# Designing a nanobody against an FeS cluster biogenesis protein

The target is a bacterial FeS cluster biogenesis domain-containing protein, possibly one domain of a longer chain. The binder is a 112-residue nanobody.

Target sequence: MHIQFTDEAGKLLDGLMADSGRSVLRLEYDTDDCGCGVHGVPLMRLDDKTDPADMHVESDRYTVVMNGEQSLFFRKNMTVEVFKGAFRLKSDEGILNPVISVKQVKEKAEVL

Starting nanobody: EVQLVESGGGLVQAGGSLRLSCVASGITYKFYLAAWYRQPPGNERDWVATIVGDYVLYADSVKGRFTVSRDNAKNTLYLQMNSLEPEDTATYYCWDIDKFIWGQGTLVTVSS

The two are predicted to dock like this:
């Protein structure tokens, strides 16, 4: 599994990492809890650490980790780009998430 | 608490220029992660530009015509708009992405 970043996405992420002091990217499949009925979406956020249980995603630019049980919601080859002021996660098979807000990447709010 | 106030909007003929200002209240305020958005009459709010640190990303529709800058001594974010077109007619908003604070907006009308 490999993820790459456009120049614009990299510059924006570099700025977010410098501001927050966090340098790990965590890929998540965010399901609202089972009571909400909302469909899950692939996301990413900044994190300050990795976990021994993390799956590492091969990257050209950053340390990228995820819960390996969620890997089926992602694709083998992915690209992060900037589109309309937000991040867009795409793959060689299509768009995985058309809008990942800059704020969400920096300060993902906990559900609960 | 911080408030953002936009100013500098008005009527301008096509081909003209305006400079918008966004002034933040507060002694220690600093624009690090901020954006300009605009809402054309009867349309959705549309992204114009994002500043992160010293880097600025622009929407394709404004690239080369609009410039974002800031003056930290004045707690002010600027949008210099050149070569204005009627399609640039909108209410312009500044947004502090990190604090999730919107300004009240300033109307720009570009006549043909």

Residues are numbered sequentially along each chain, without an antibody numbering scheme. The site on the target comprises one helical stretch (E8, K11, L12, D14, G15, L16, D19), another (V102, K103, K106), strand residue V82 and loop residues K84 and G85.

All structures and outcomes here are computed, and none is measured in an assay. Each design is built on, and compared with, the best so far, called the working design.

## Design 1: I97T/D98L

If I97T/D98L is made, binding is predicted to be far poorer. In the starting CDR3, I97 rests against target V102 and K103, while D98 forms a salt bridge with target K106 and a backbone hydrogen bond to K103. Threonine offers less hydrophobic surface, and leucine cannot pair with lysine. Either may matter, but the variant has no reliable pose to inspect.

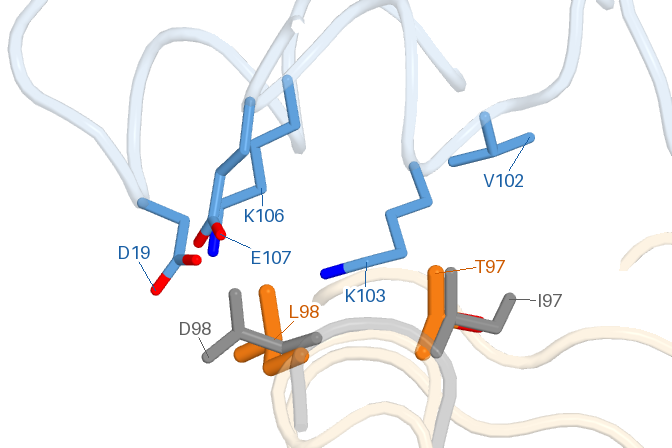
I97T/D98L on the earlier pose near target V102, K103 and K106, with old side chains gray, new ones orange and target residues blue. Throughout, dashed lines are the polar contacts of just the one model drawn; the text counts only contacts that most of the models share.

## Design 2: A34M/L57V

A34M/L57V makes predicted binding much stronger. In CDR2, L57 touches target E8 and V82, whereas the shorter valine lies against E8, K11 and L12. Binder T50, Y55 and D98 also gain packing on target L12, D14 and K106, respectively, suggesting a closer fit. CDR1 position 34 makes no lasting target contact as either residue, though an indirect contribution remains possible. Both substitutions enter the working design.

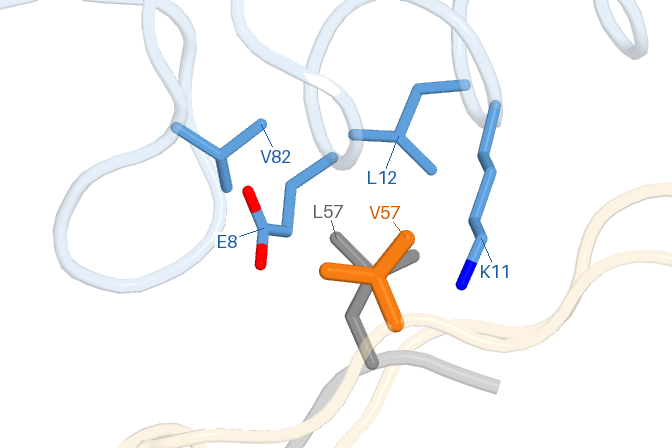
L57V beside target E8, K11, L12 and V82.

## Design 3: I97V/D98L

Applied to the working design, I97V/D98L disfavors binding in the model. I97 only grazes target K103, but D98 holds the salt bridge to K106. The variant docks differently, with V97 on target L96 and L98 against target Y29, P42 and F73. Trading a charge for a hydrophobic group may draw CDR3 toward this less polar patch.

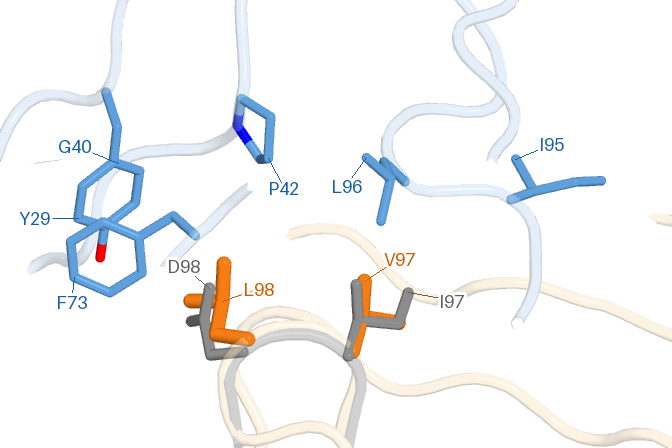
I97V/D98L near target Y29, P42, F73 and L96, with the earlier binder overlaid on the variant's pose.

## Design 4: L33I/D98H

Against the working design, the L33I/D98H variant loses heavily on predicted affinity. L33, in CDR1, sits on target L16 and V102, and isoleucine changes its branching. Histidine at 98 removes the negative charge facing target K106. No dependable pose emerges, but the lost charge is a plausible cause.

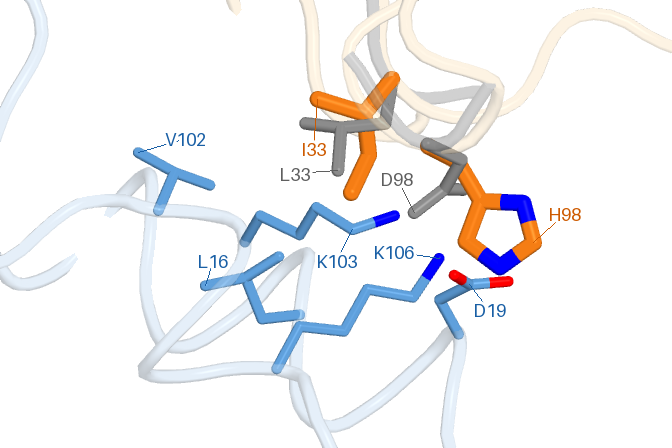
L33I/D98H on the earlier pose near target L16, V102 and K106.

## Design 5: Y55F/V56W

With Y55F/V56W, binding is likely to be poorer. In CDR2, F55 covers target K11, D14 and G15 just as tyrosine does, and position 56 only brushes K11 before and after. The contacts do not explain the loss.

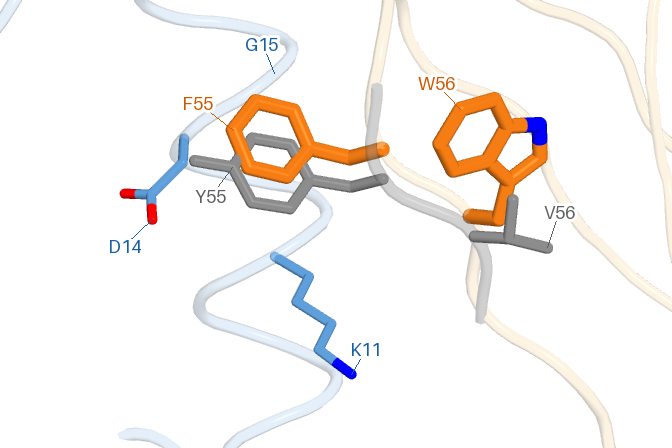
Y55F/V56W beside target K11, D14 and G15.

## Design 6: L33E/V56T

L33E/V56T weakens modelled binding. E33 gives up leucine's contacts with target L16 and V102 and forms a salt bridge with K106, but lies near the like-charged target D19. Binder D98 moves away from D19 and loses its packing on K106, while T56 remains marginal to K11. The new ion pair may not repay these costs, although V56T could also contribute.

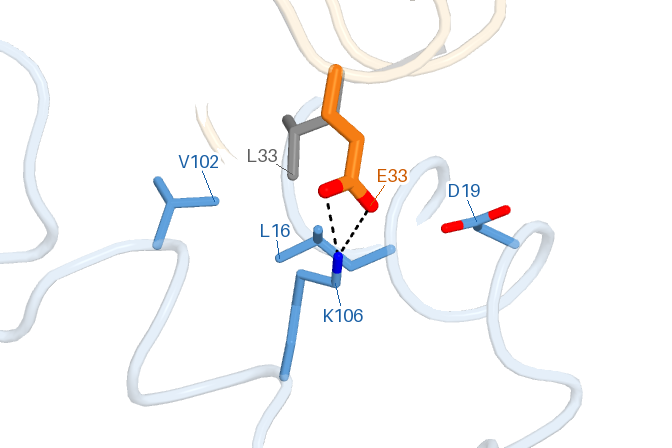
L33E among target L16, D19, V102 and K106.

## Design 7: Y32S/L33M

Y32S/L33M is roughly binding-neutral in the prediction. In CDR1, Y32 hydrogen-bonds to the backbone of target G15 and D19, while the small serine scarcely reaches D19. M33 retains target L16 and V102 and adds K106, on which binder D98 stops packing. Either Y32's bonds matter little or methionine compensates. The working design is unchanged.

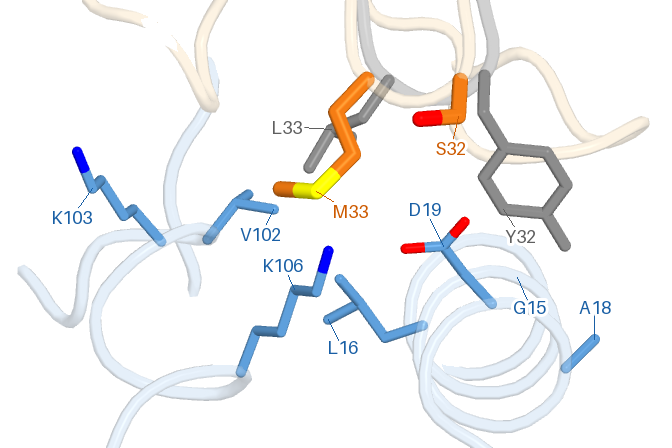
Y32S/L33M near target G15, L16, D19, V102 and K106.

## Design 8: V52L/V57Y

The V52L/V57Y variant falls far behind on computed affinity, with no trustworthy pose. In CDR2, V52 fits against target L12, G15 and L16, and V57 against E8, K11 and L12. Enlarging both valines may hold the loop off the helix.

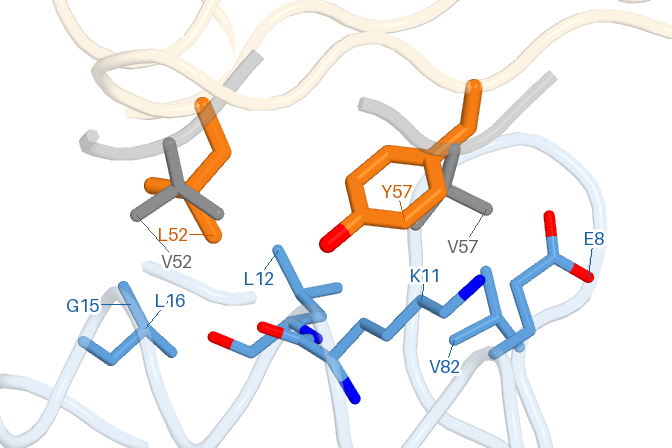
V52L/V57Y along target E8, K11, L12, G15 and L16.

## Design 9: V56Y/V57T

If V56Y/V57T is made, binding is expected to be much poorer, and the pose becomes uncertain. Threonine resembles valine in shape but would put a hydroxyl near hydrophobic target L12. Tyrosine adds bulk where V56 hardly meets target K11. Their effects cannot be separated.

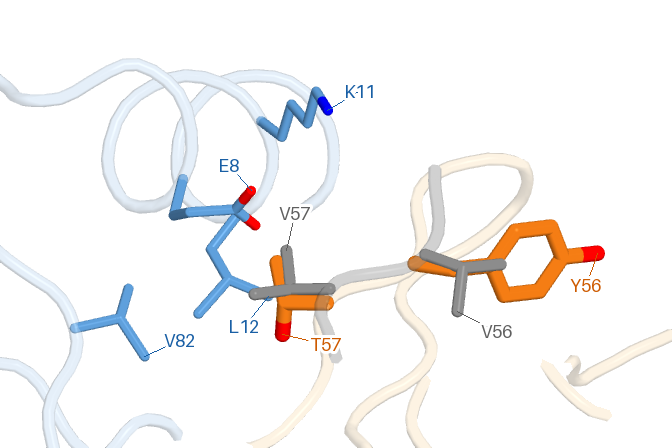
V56Y/V57T near target E8, K11, L12 and V82.

## Design 10: Y55S/D98G

Y55S/D98G makes predicted binding weaker. S55 loses the ring's contacts with target K11, D14 and G15. G98 cannot bridge to target K106, and in a different pose it only skims target Y29, V38 and F73. Stripping side chains from both helices probably leaves too little to hold the original orientation.

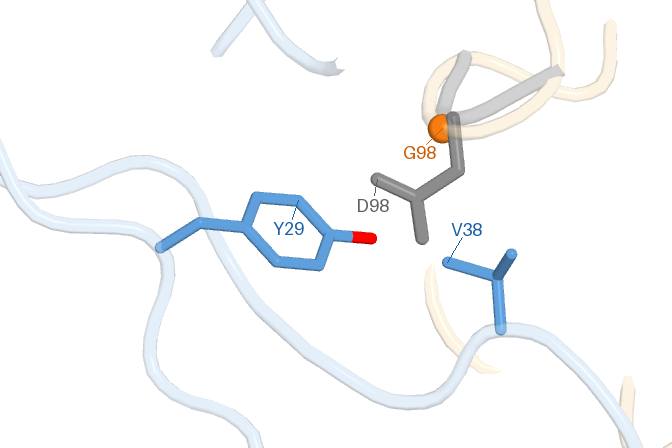
D98G near target Y29 and V38, with the earlier binder overlaid on the variant's pose.

## Design 11: V57T/I97L

Applied to the working design, V57T/I97L strongly disfavors modelled binding, leaving no reliable pose. I97L is a conservative change at a light contact with target K103. V57T appears in a second large loss, which suggests, without proving, that the surface around target L12 prefers a nonpolar partner.

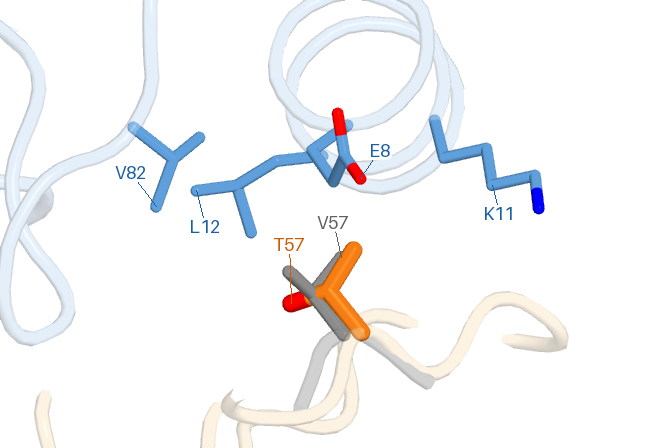
V57T beside target E8, K11, L12 and V82.

## Design 12: Y32K/Y55R

The Y32K/Y55R variant loses by a wide margin on predicted affinity and cannot be placed with confidence. Both the tyrosine bonded to the backbone of target G15 and D19 and the one covering K11, D14 and G15 become flexible cations. Arginine could pair with target D14, but might be repelled by K11.

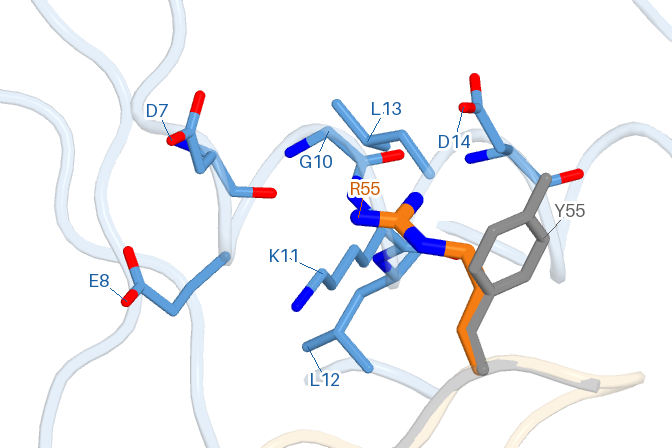
Y55R on the earlier pose near target E8, K11, L12 and D14.

## Design 13: V52M/V56Y

With V52M/V56Y, binding is likely to be far poorer, and no clear pose is found. Target G15 has no side chain, so V52 can sit close to the helix, where a longer methionine may not fit. V56Y, beside target K11, also accompanies an earlier large loss and may share the responsibility.

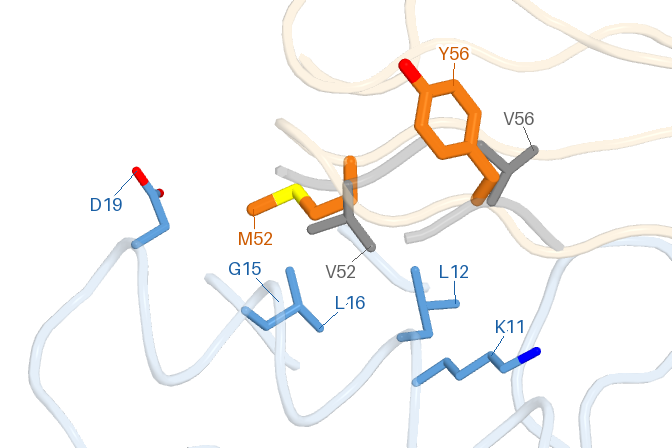
V52M/V56Y near target K11, L12, G15 and L16.

## Design 14: T50W/Y55L

T50W/Y55L makes computed binding much weaker, without a dependable pose. Tryptophan may crowd target L12, which the small CDR2 residue T50 already touches. Leucine also removes the flat ring lying over target K11, D14 and G15.

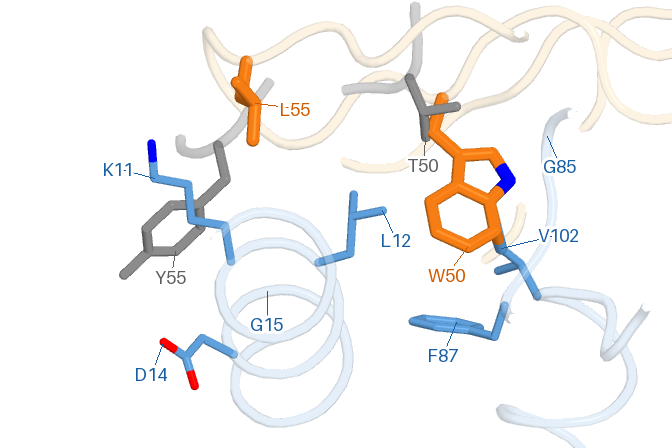
T50W/Y55L near target K11, L12, D14 and G15.

## Design 15: Y32K/V52I

Y32K/V52I is predicted to be about binding-neutral and is not kept. K32 loses tyrosine's hydrogen bonds and only grazes target D19. I52 keeps target G15 and L16 but trades L12 for D19, while binder T50 and V57 lose target L12 and K11, respectively. Isoleucine shares valine's branching, which may explain the tolerance. Since Y32K is acceptable here, Y55R becomes the likelier culprit in design 12.

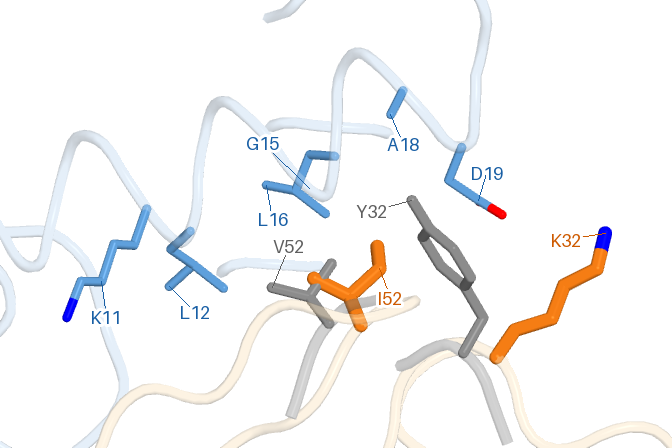
Y32K/V52I beside target L12, G15, L16 and D19.

## Design 16: L33D/F100E

Against the working design, the L33D/F100E variant wins on predicted affinity. In CDR3, F100 hardly touches target K103, whereas E100 packs against it and forms a salt bridge. D33 exchanges contacts with target L16 and V102 for a salt bridge to K106, despite the nearby D19. Binder G53 gains a backbone hydrogen bond to target D19, and Y32 loses its bond to G15. As in design 6, D98 moves away from D19 and stops packing on K106.

The similar L33E is part of a predicted loss, so the gain may come from E100, aspartate's shorter reach, or both. Both substitutions are kept.

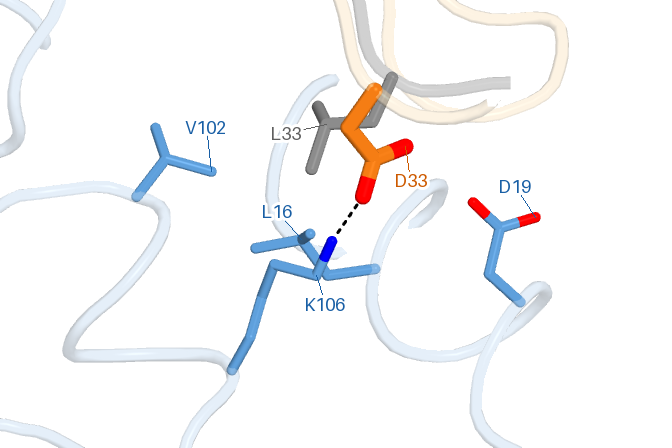
L33D among target L16, D19, V102 and K106.

## The resulting nanobody

The best design overall carries L33D/A34M/L57V/F100E. Its modelled interface is confident, and it is predicted to bind far better than the start.

Final sequence: EVQLVESGGGLVQAGGSLRLSCVASGITYKFYDMAWYRQPPGNERDWVATIVGDYVVYADSVKGRFTVSRDNAKNTLYLQMNSLEPEDTATYYCWDIDKEIWGQGTLVTVSS

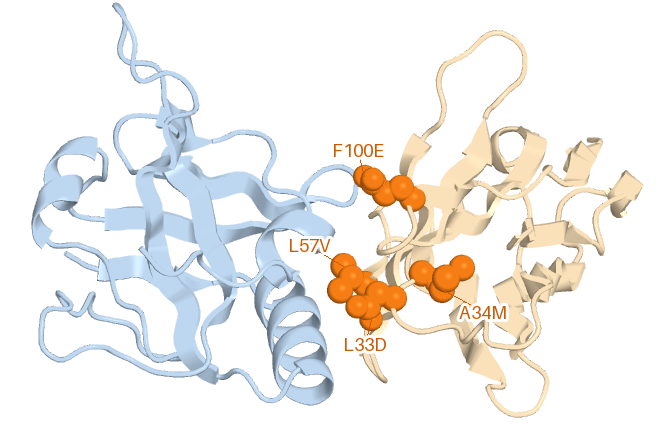
The final complex, with the target pale blue, the binder pale orange and side chains that differ from the start as orange spheres.

## What this target wants from a binder

Because substitutions come in pairs, preferences at single positions are inferences. Along the target helix from E8 to D19, the predictions favor a compact CDR2: small T50, branched hydrophobic residues at 52 and 57, and tyrosine at 55. In the framework, binder W47 covers target V82, K84 and G85, and K63 pairs with target E8, though neither is varied.

At the other helix, they favor acidic side chains: binder D33 and D98 for target K106, and E100 for K103, with I97 against V102 and K103. Binder position 32 appears more tolerant.

The predictions argue against replacing binder D98 or Y55, adding bulk at 50 or 56, placing leucine or methionine at 52, and making 57 polar or aromatic.